# Substitutions in a minibinder against a DUF1415 protein

The target was a bacterial DUF1415 domain-containing protein.

Target sequence: MATSHKIIKQTKKWIADVVVACHFCPFAAQVIKEQKVHYEVDTQIAMDGCMDAVLRELIRLDGDNNIETTFLIFPEAFAQFDDFLDLVTLAEKLLKRKGYAGIYQLASFHPLYRFAGSTDSDAANYTNRSVYPMLHLLREASIDKALEHYKNPEDIPAANIAFAQEKGLSSMKTLRESCF

Starting minibinder: SLLDYFKRNMGSREARYLYHYFMQDVNLFGRSSNRERREERFRKLFEPQRDRFGAPLDEEEALRAFREE

Structure prediction before any mutation:
């Protein structure tokens, strides 16, 4: 069993070497530099416990303005991507039920992430193939601020896909594997 | 819901993947602060989609479902 410290270290390396270095997220580099990221490792296995963790971390964000954004990491649950998507669906419903729609949003990362319409061998999938299943809990206000002066934010997804495909599957796989 | 719309028109597994992809993409621009831009983005992503038989989908029905998200 990996320790929380090791899991967080692996996740930080993946964010730095893939997300930031490949420019997949315009938000990530500045927030990490400012050290306002909360990393939470949750060892729950059952869905109910994982959902309790999602709510707890949203409440933590709501109550602590020193935290700009949170990565909630599930090292013991959701080995299968389809099970992880069940969590994402339920977490989105939780945001609505708790009145958090428009305040917080979620981004999803998973070792077996696959975009709709792609194959498992598409290099573009590596934009979201984290070391562990995890949710990124973001403040809408922080995203709006980060994109305020971005020239063409609507082009980011296509640019990410093109970069990953040009770099190629073997290179993206090796880069991810260096973060273990 | 948009997920239910996709499930009715394509396989349940692909519907879930497509829904997640759409919502992640359009949420990049914020949920509440740029509604017109989100709908424009949705239409662009939706235009090439086809049902499980290769037939065009009803964009206006899909957009009504999307507006509830």
């Amino acid at each position: 069993m990996a320790t929380s410290h090791k899991i967080i270290k692996q996740t930080k390396k993946w964010i730095a070497d893939v997300v930031v270095a490949c420019h997949f997220c315009p938000f990530a580099a500045q927030v990490i530099k400012e050290q306002k990221v909360h990393y939470e490792v949750d060892t729950q296995i059952a869905m109910d416990g994982c959902m309790d963790a999602v709510l707890r971390e949203l409440i933590r964000l709501d109550g602590d303005n020193n935290i700009e954004t949170t990565f909630l990491i599930f090292p013991e649950a959701f080995a299968q991507f389809d099970d992880f998507l069940d969590l994402v669906t339920l977490a989105e419903k939780l945001l609505k039920r708790k009145g958090y729609a428009g305040i917080y949003q979620l981004a999803s990362f998973h070792p077996l992430y696959r975009f709709a319409g792609s194959t498992d061998s598409d290099a573009a999938n590596y934009t979201n193939r984290s070391v562990y299943p995890m949710l990124h809990l973001l403040r809408e206000a922080s995203i709006d601020k980060a994109l305020e002066h971005y020239k063409n934010p609507e082009d980011i997804p296509a640019a990410n896909i093109a970069f990953a495909q040009e770099k190629g599957l073997s290179s993206m796989k090796t880069l991810r594997e260096s973060c273990f | 819901s948009l997920l239910d719309y996709f499930k009715r028109n394509m396989g349940s597994r692909e519907a879930r993947y497509l829904y997640h992809y759409f919502m992640q993409d359009v949420n990049l621009f914020g949920r509440s602060s740029n509604r017109e831009r989100r709908e424009e983005r949705f239409r662009k992503l939706f235009e090439p989609q086809r049902d499980r038989f290769g037939a065009p989908l009803d964009e206006e029905e899909a957009l009504r479902a999307f507006r509830e998200e």

All structures and binding outcomes here are predictions, with no measured affinities behind them.

## The binder's second helix and C-terminal end

The first step made Y17D in the binder's second helix, where Y17 lay against target F81, L85, R114 and A116 and hydrogen-bonded to D82. The substitution was predicted to be harmful, so the starting design remained the current lead. No reliable pose emerged, but aspartate probably left a largely nonpolar patch uncovered while bringing negative charge near target D82.

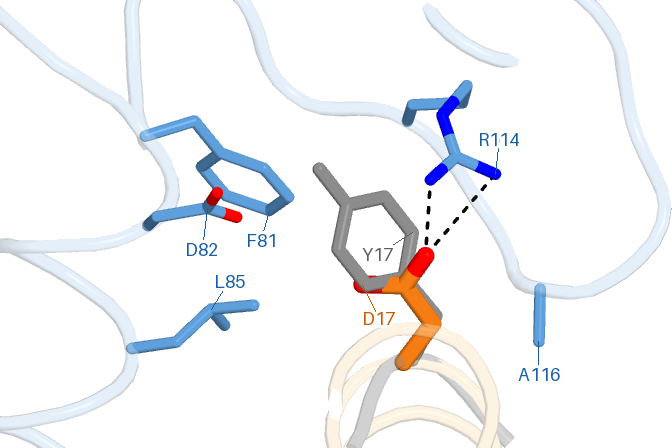
Y17D near target F81, D82, L85, R114 and A116, with the old side chain gray, the new one orange and target residues blue. In every panel, a dashed line is a polar contact in that particular model; the text goes by what most predictions agree on, which may be fewer bonds.

Next came L28M and F29A. Binder L28 grazed target Q105, I143 and L147, while F29 rested on target P153 and E154. The variant was a poorer predicted binder than the current lead. Its placement was uncertain, though losing the ring that covered the target's proline was a plausible cost.

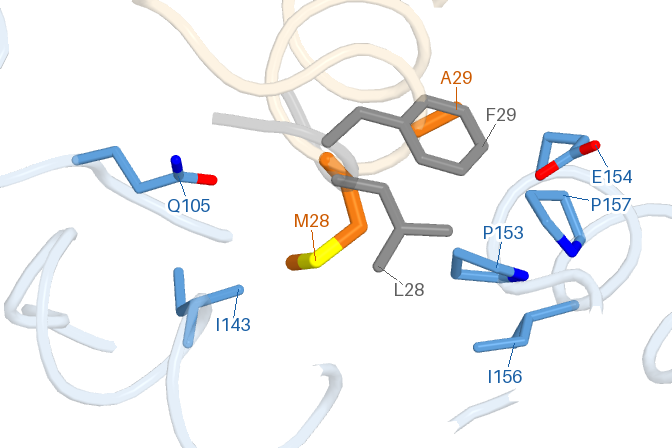
L28M and F29A beside target Q105, I143, P153 and E154.

R16F was then paired with F29Y. R16 formed a salt bridge with target D86 and a hydrogen bond to the D82 backbone, and F29 met target P153 and E154. Together they were expected to reduce affinity. The new contacts were unresolved, but phenylalanine could supply neither of the arginine's polar interactions, which may have mattered.

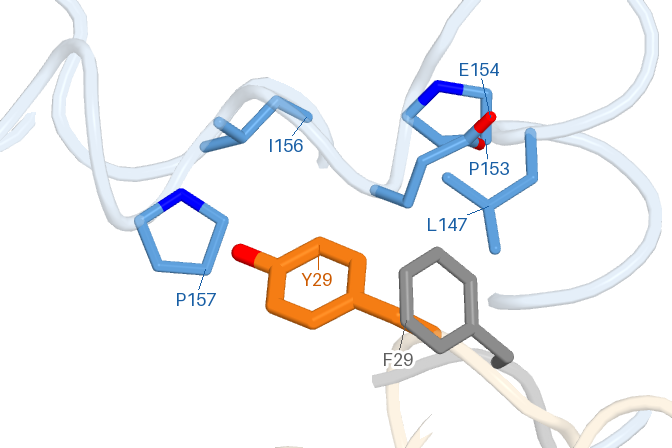
F29Y with target L147, P153, E154, I156 and P157.

Q24H and R31H changed two residues with only faint contacts, Q24 to target S108, Y113 and N128, and the loop residue R31 to target E140. This step was predicted to be harmful. It gave no dependable pose, and the old contacts did not explain the loss.

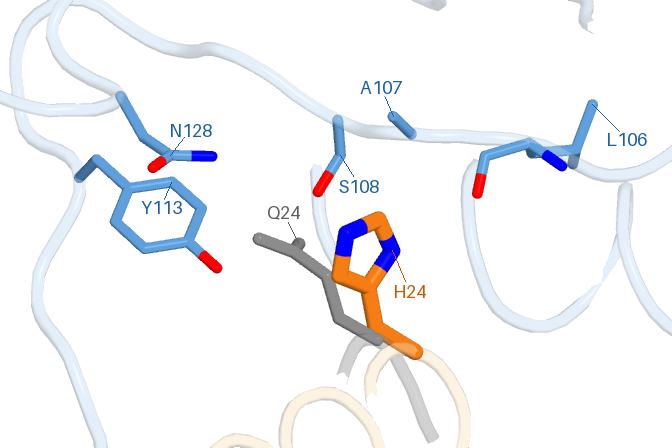
Q24H near target A107, S108, Y113 and N128.

The following step combined Y21F with Q24T. Y21 leaned on target F115, and Q24 skimmed target S108, Y113 and N128. A poorer predicted binder resulted, with no trustworthy placement. The missing hydroxyl or the shorter reach of threonine could have been responsible.

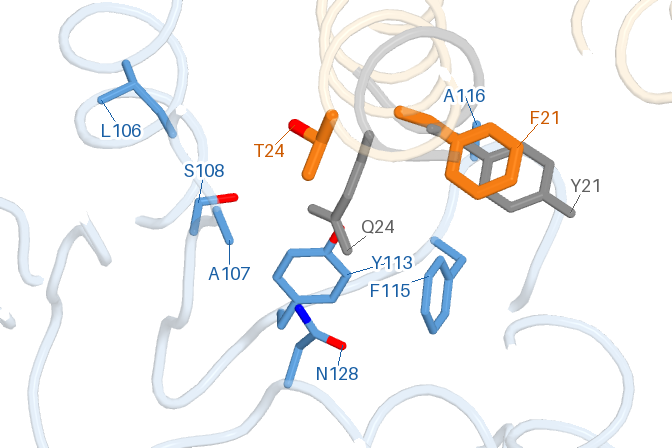
Y21F and Q24T beside target S108, Y113 and F115.

G30N and E68Y followed. G30, ending the second helix, had no consistent partner, while the backbone of E68 in the fourth helix hydrogen-bonded to target K96. The pair was expected to reduce affinity sharply. The complex could not be modelled reliably; one possibility was that the helix end needed glycine's backbone freedom.

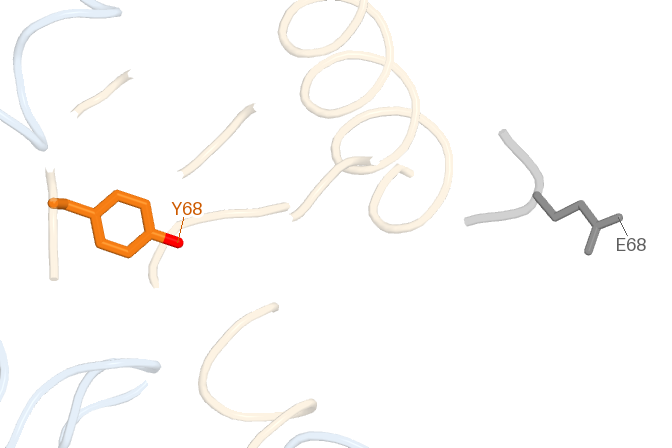
E68Y laid onto the earlier design's pose, with no target residue near enough to draw.

H20M and N27H both fell in the second helix. H20 touched target L85 and V88 and hydrogen-bonded to Y113, and the N27 backbone bonded to target Q105. The combination was predicted to be harmful, leaving the starting design as the current lead. With the pose uncertain, the cause could not be traced to either substitution.

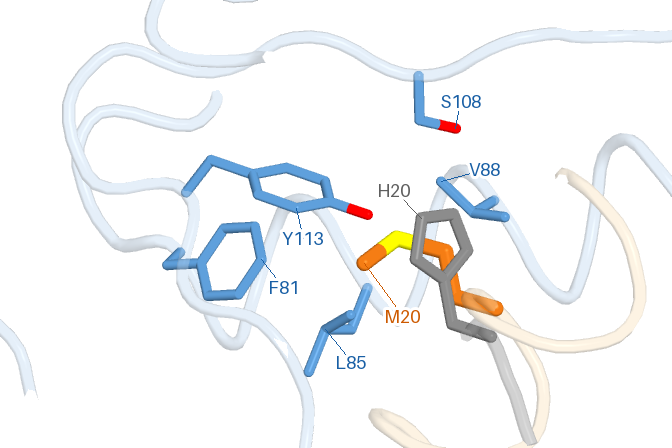
H20M among target F81, L85, V88, S108 and Y113.

## The second and third helices together

R41V altered the binder's third helix, where R41 only brushed target E154 and P157. This variant was a far better predicted binder and became the current lead. V41 settled against target E154. Binder Y17, Q24 and D25 gained packing against target D82, A107 and P157 respectively, although F29 lost its contact with target E154. Removing a long, poorly engaged side chain probably let both helices seat more closely.

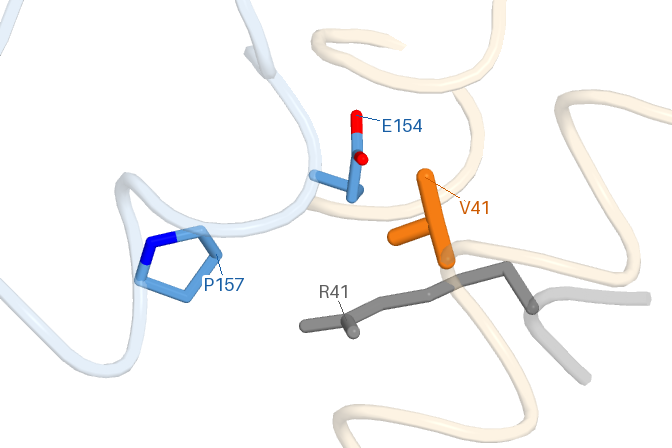
R41V beside target E154 and P157.

With V41 carried forward, Y17K and K44H were tried. Y17 covered target F81, D82, L85, R114 and A116, while K44 lay along target E154 and formed a salt bridge with D155. The step was expected to reduce affinity. K17 kept only target F81 and A116 and sat near the like-charged R114, and H44 traded the salt bridge for a hydrogen bond. Lost packing and poorer charge matching were the likely costs.

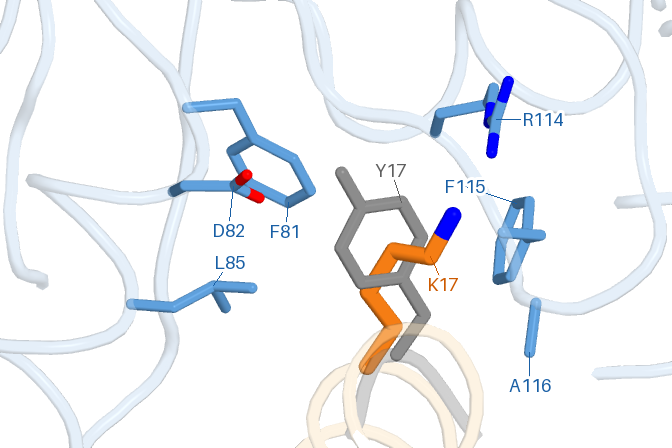
Y17K near target F81, D82, L85, R114 and A116.

R37F and K44Q replaced two third-helix residues that formed salt bridges with target E154 and D155 respectively. They were predicted to be very harmful. No reliable pose was obtained, but removing two positive charges opposite this acidic pair offered a likely explanation.

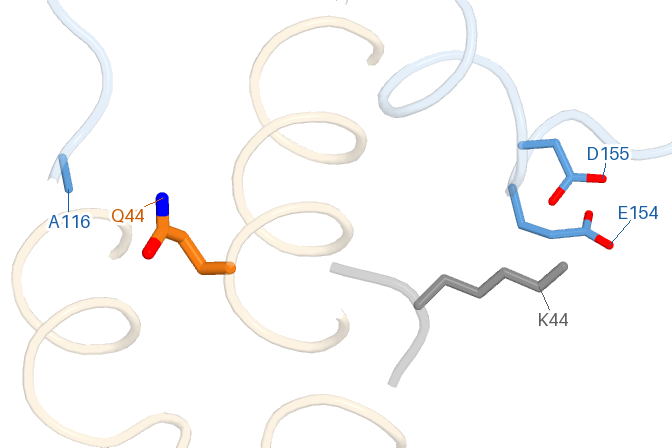
K44Q laid onto the earlier design's pose, with target A116, E154 and D155.

L18Q and Y21E changed the binder residues resting on A116 and F115 in a target loop. The result was a poorer predicted binder. Both contacts survived, and E21 added a hydrogen bond to the target's A116 backbone. Elsewhere, binder F29 and K44 gained contacts while E40, V41 and L45 lost some. Polar side chains probably made a worse cover for these nonpolar loop residues.

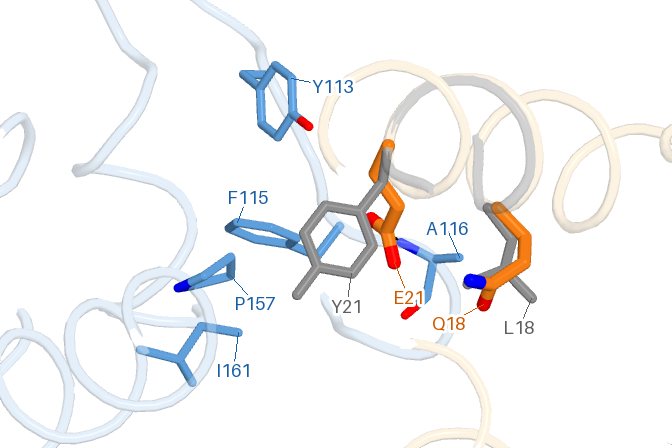
L18Q and Y21E near target Y113, F115 and A116.

R16H came with Y21W. R16 touched target L85, bonded to the backbones of D82 and L85 and paired with D86, while Y21 met target F115. The step was predicted to be harmless but no gain, and was not kept. H16 barely reached target L85, whereas W21 spanned target F115 and I161, so the larger ring may have offset the lost salt bridge.

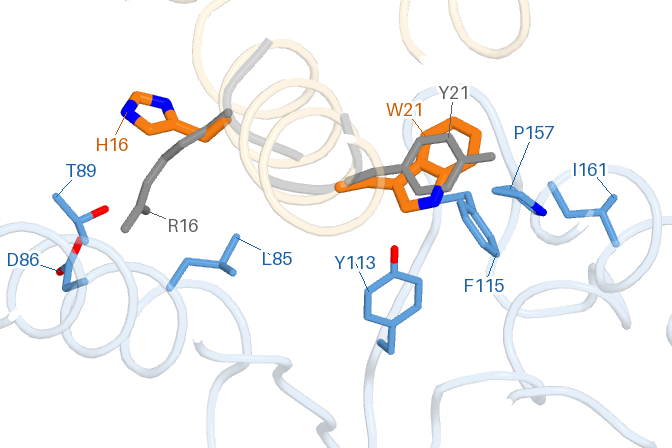
R16H and Y21W with target L85, D86, F115 and I161.

F29Y was next combined with P48E. F29 lay on target P153, I156 and P157, and P48 in the third helix had no stable contact. The pair was predicted to be helpful and joined the current lead. Y29 additionally reached target L147 and E154, and E48 met target A158 despite the nearby negative D155, while binder E40 lost its packing on target E154. Broader aromatic contact or removal of a helix-straining proline could have helped. F29Y had earlier appeared with a different partner and background, so its own share remained unknown.

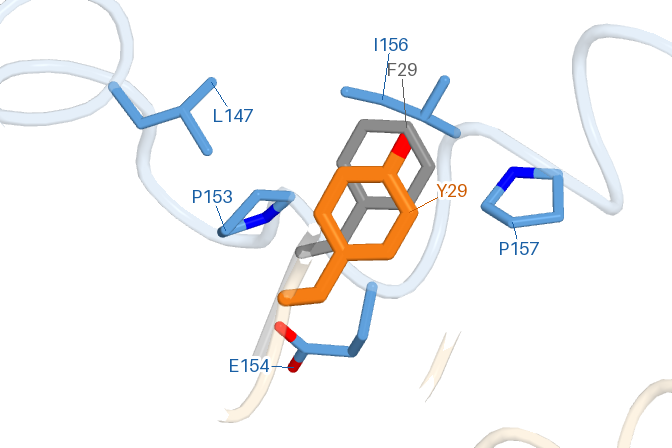
F29Y against target L147, P153, E154, I156 and P157.

## The connecting loop and its flanking helices

D25I and R31G were made together. D25 sat against target P157, and R31, in the loop after the second helix, now formed a salt bridge with target D144. These substitutions were expected to enhance affinity, and both entered the current lead. I25 kept the proline contact, while G31 merely skirted target Q105 and E140. A nonpolar partner for proline, or a freer loop, may have outweighed the lost salt bridge.

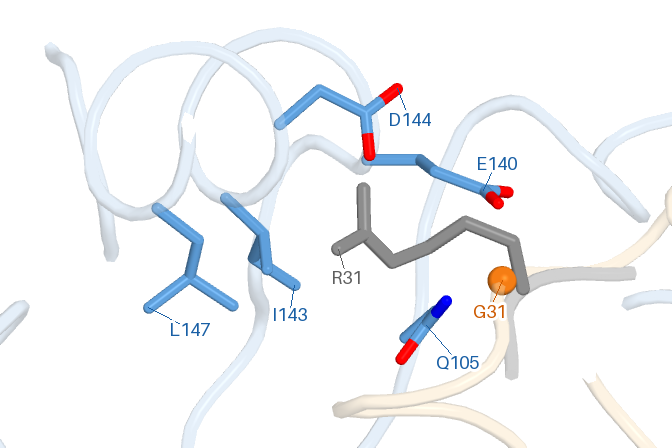
R31G near target Q105, E140, I143 and D144.

Y21V and E48L replaced the ring on target F115 and the glutamate beside target D155 and A158. The variant was a far poorer predicted binder. V21 still touched target F115 and L48 met target P157 and A158, but the pose shifted. Despite some new contacts elsewhere, binder E14 lost its bonds to target R114 and G117, and Y17 its packing on target D82. Valine may have been too small to hold the helix in position, though leucine could also have contributed.

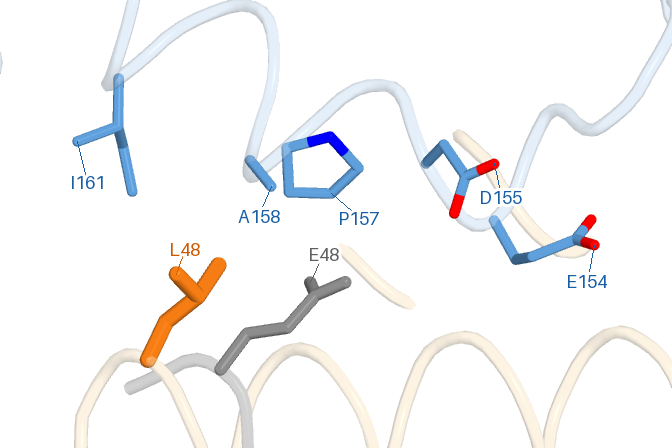
E48L beside target D155, P157, A158 and I161.

Another step joined H20R to S32G. H20 contacted target L85, V88 and T89, hydrogen-bonding to the threonine, and S32 in the loop bonded to target E140 through both backbone and side chain. Affinity was expected to stay about level, and the current lead was retained. R20 still lay on target L85 and V88, and G32 kept the backbone bond, suggesting that the two lost hydrogen bonds were dispensable here.

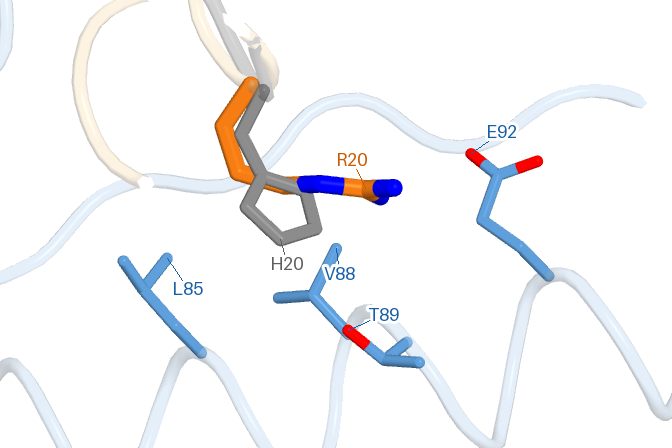
H20R with target L85, V88, T89 and E92.

E48K and R52M altered charges on the third helix. E48 touched target A158 near D155, and R52 formed a salt bridge with target D122. The pair was predicted to be harmless, without benefit, and was set aside. Binder K48 and K44 gained salt bridges to target D155 and E154 respectively, while M52 rested on target F115 and A116. These gains perhaps balanced the lost bridge.

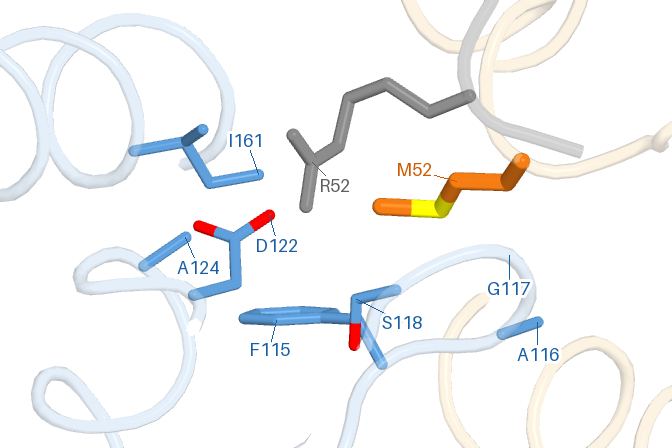
R52M near target F115, A116 and D122.

H20Y was paired with Q24I. H20 lay against target L85, V88 and T89, while Q24 touched target A107 and hydrogen-bonded to both the backbone and side chain of S108. This combination was predicted to be strongly harmful. Y20 kept target V88 and T89 but left L85, and I24 kept only target A107. Binder R16 gained a hydrogen bond to the target's L85 backbone, but Y17 lost packing on target D82 and L28 its bond to target Q105. Losing glutamine's hydrogen bonds was a likely cost, although tyrosine's bulk could not be excluded.

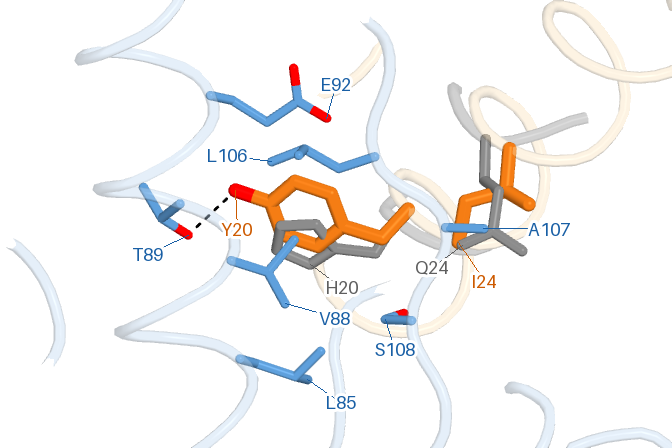
H20Y and Q24I near target L85, V88, T89, A107 and S108.

## The whole interface

The best design carried D25I, F29Y, R31G, R41V and P48E and was a far better predicted binder than the start, with a confidently modelled interface.

Final sequence: SLLDYFKRNMGSREARYLYHYFMQIVNLYGGSSNRERREEVFRKLFEEQRDRFGAPLDEEEALRAFREE

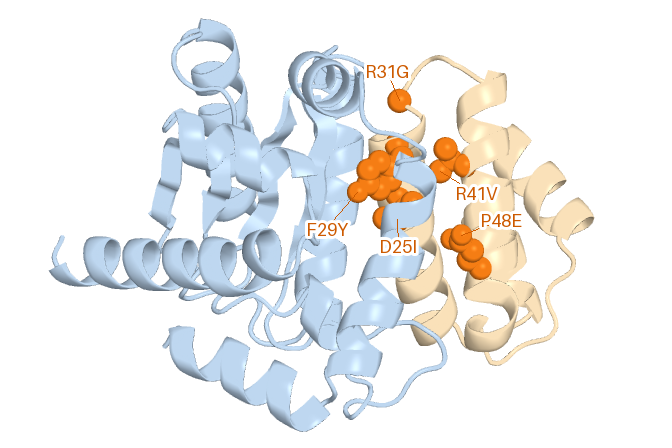
The final complex, with the target pale blue, the binder pale orange and side chains that differ from the start as orange spheres.

The predictions favored a second helix with aromatic side chains at 17, 21 and 29, covering target F81 and L85, F115, and P153 and P157 respectively. Between them, the preferred design had glutamine at 24 bonding to target S108 and a nonpolar residue at 25 against target P157. On the third helix, they favored positive charges at 37 and 44 opposite target E154 and D155, and compact valine over arginine at 41, the only gain traced to a single substitution.

Binder positions 16, 20, 32, 48 and 52 tolerated certain paired changes. The predictions argued against charged residues at 17, small or acidic ones at 21, replacing Q24, and neutralizing 37 and 44 together. Apart from Y17D, these warnings came from paired substitutions, so the role of each position remained an inference.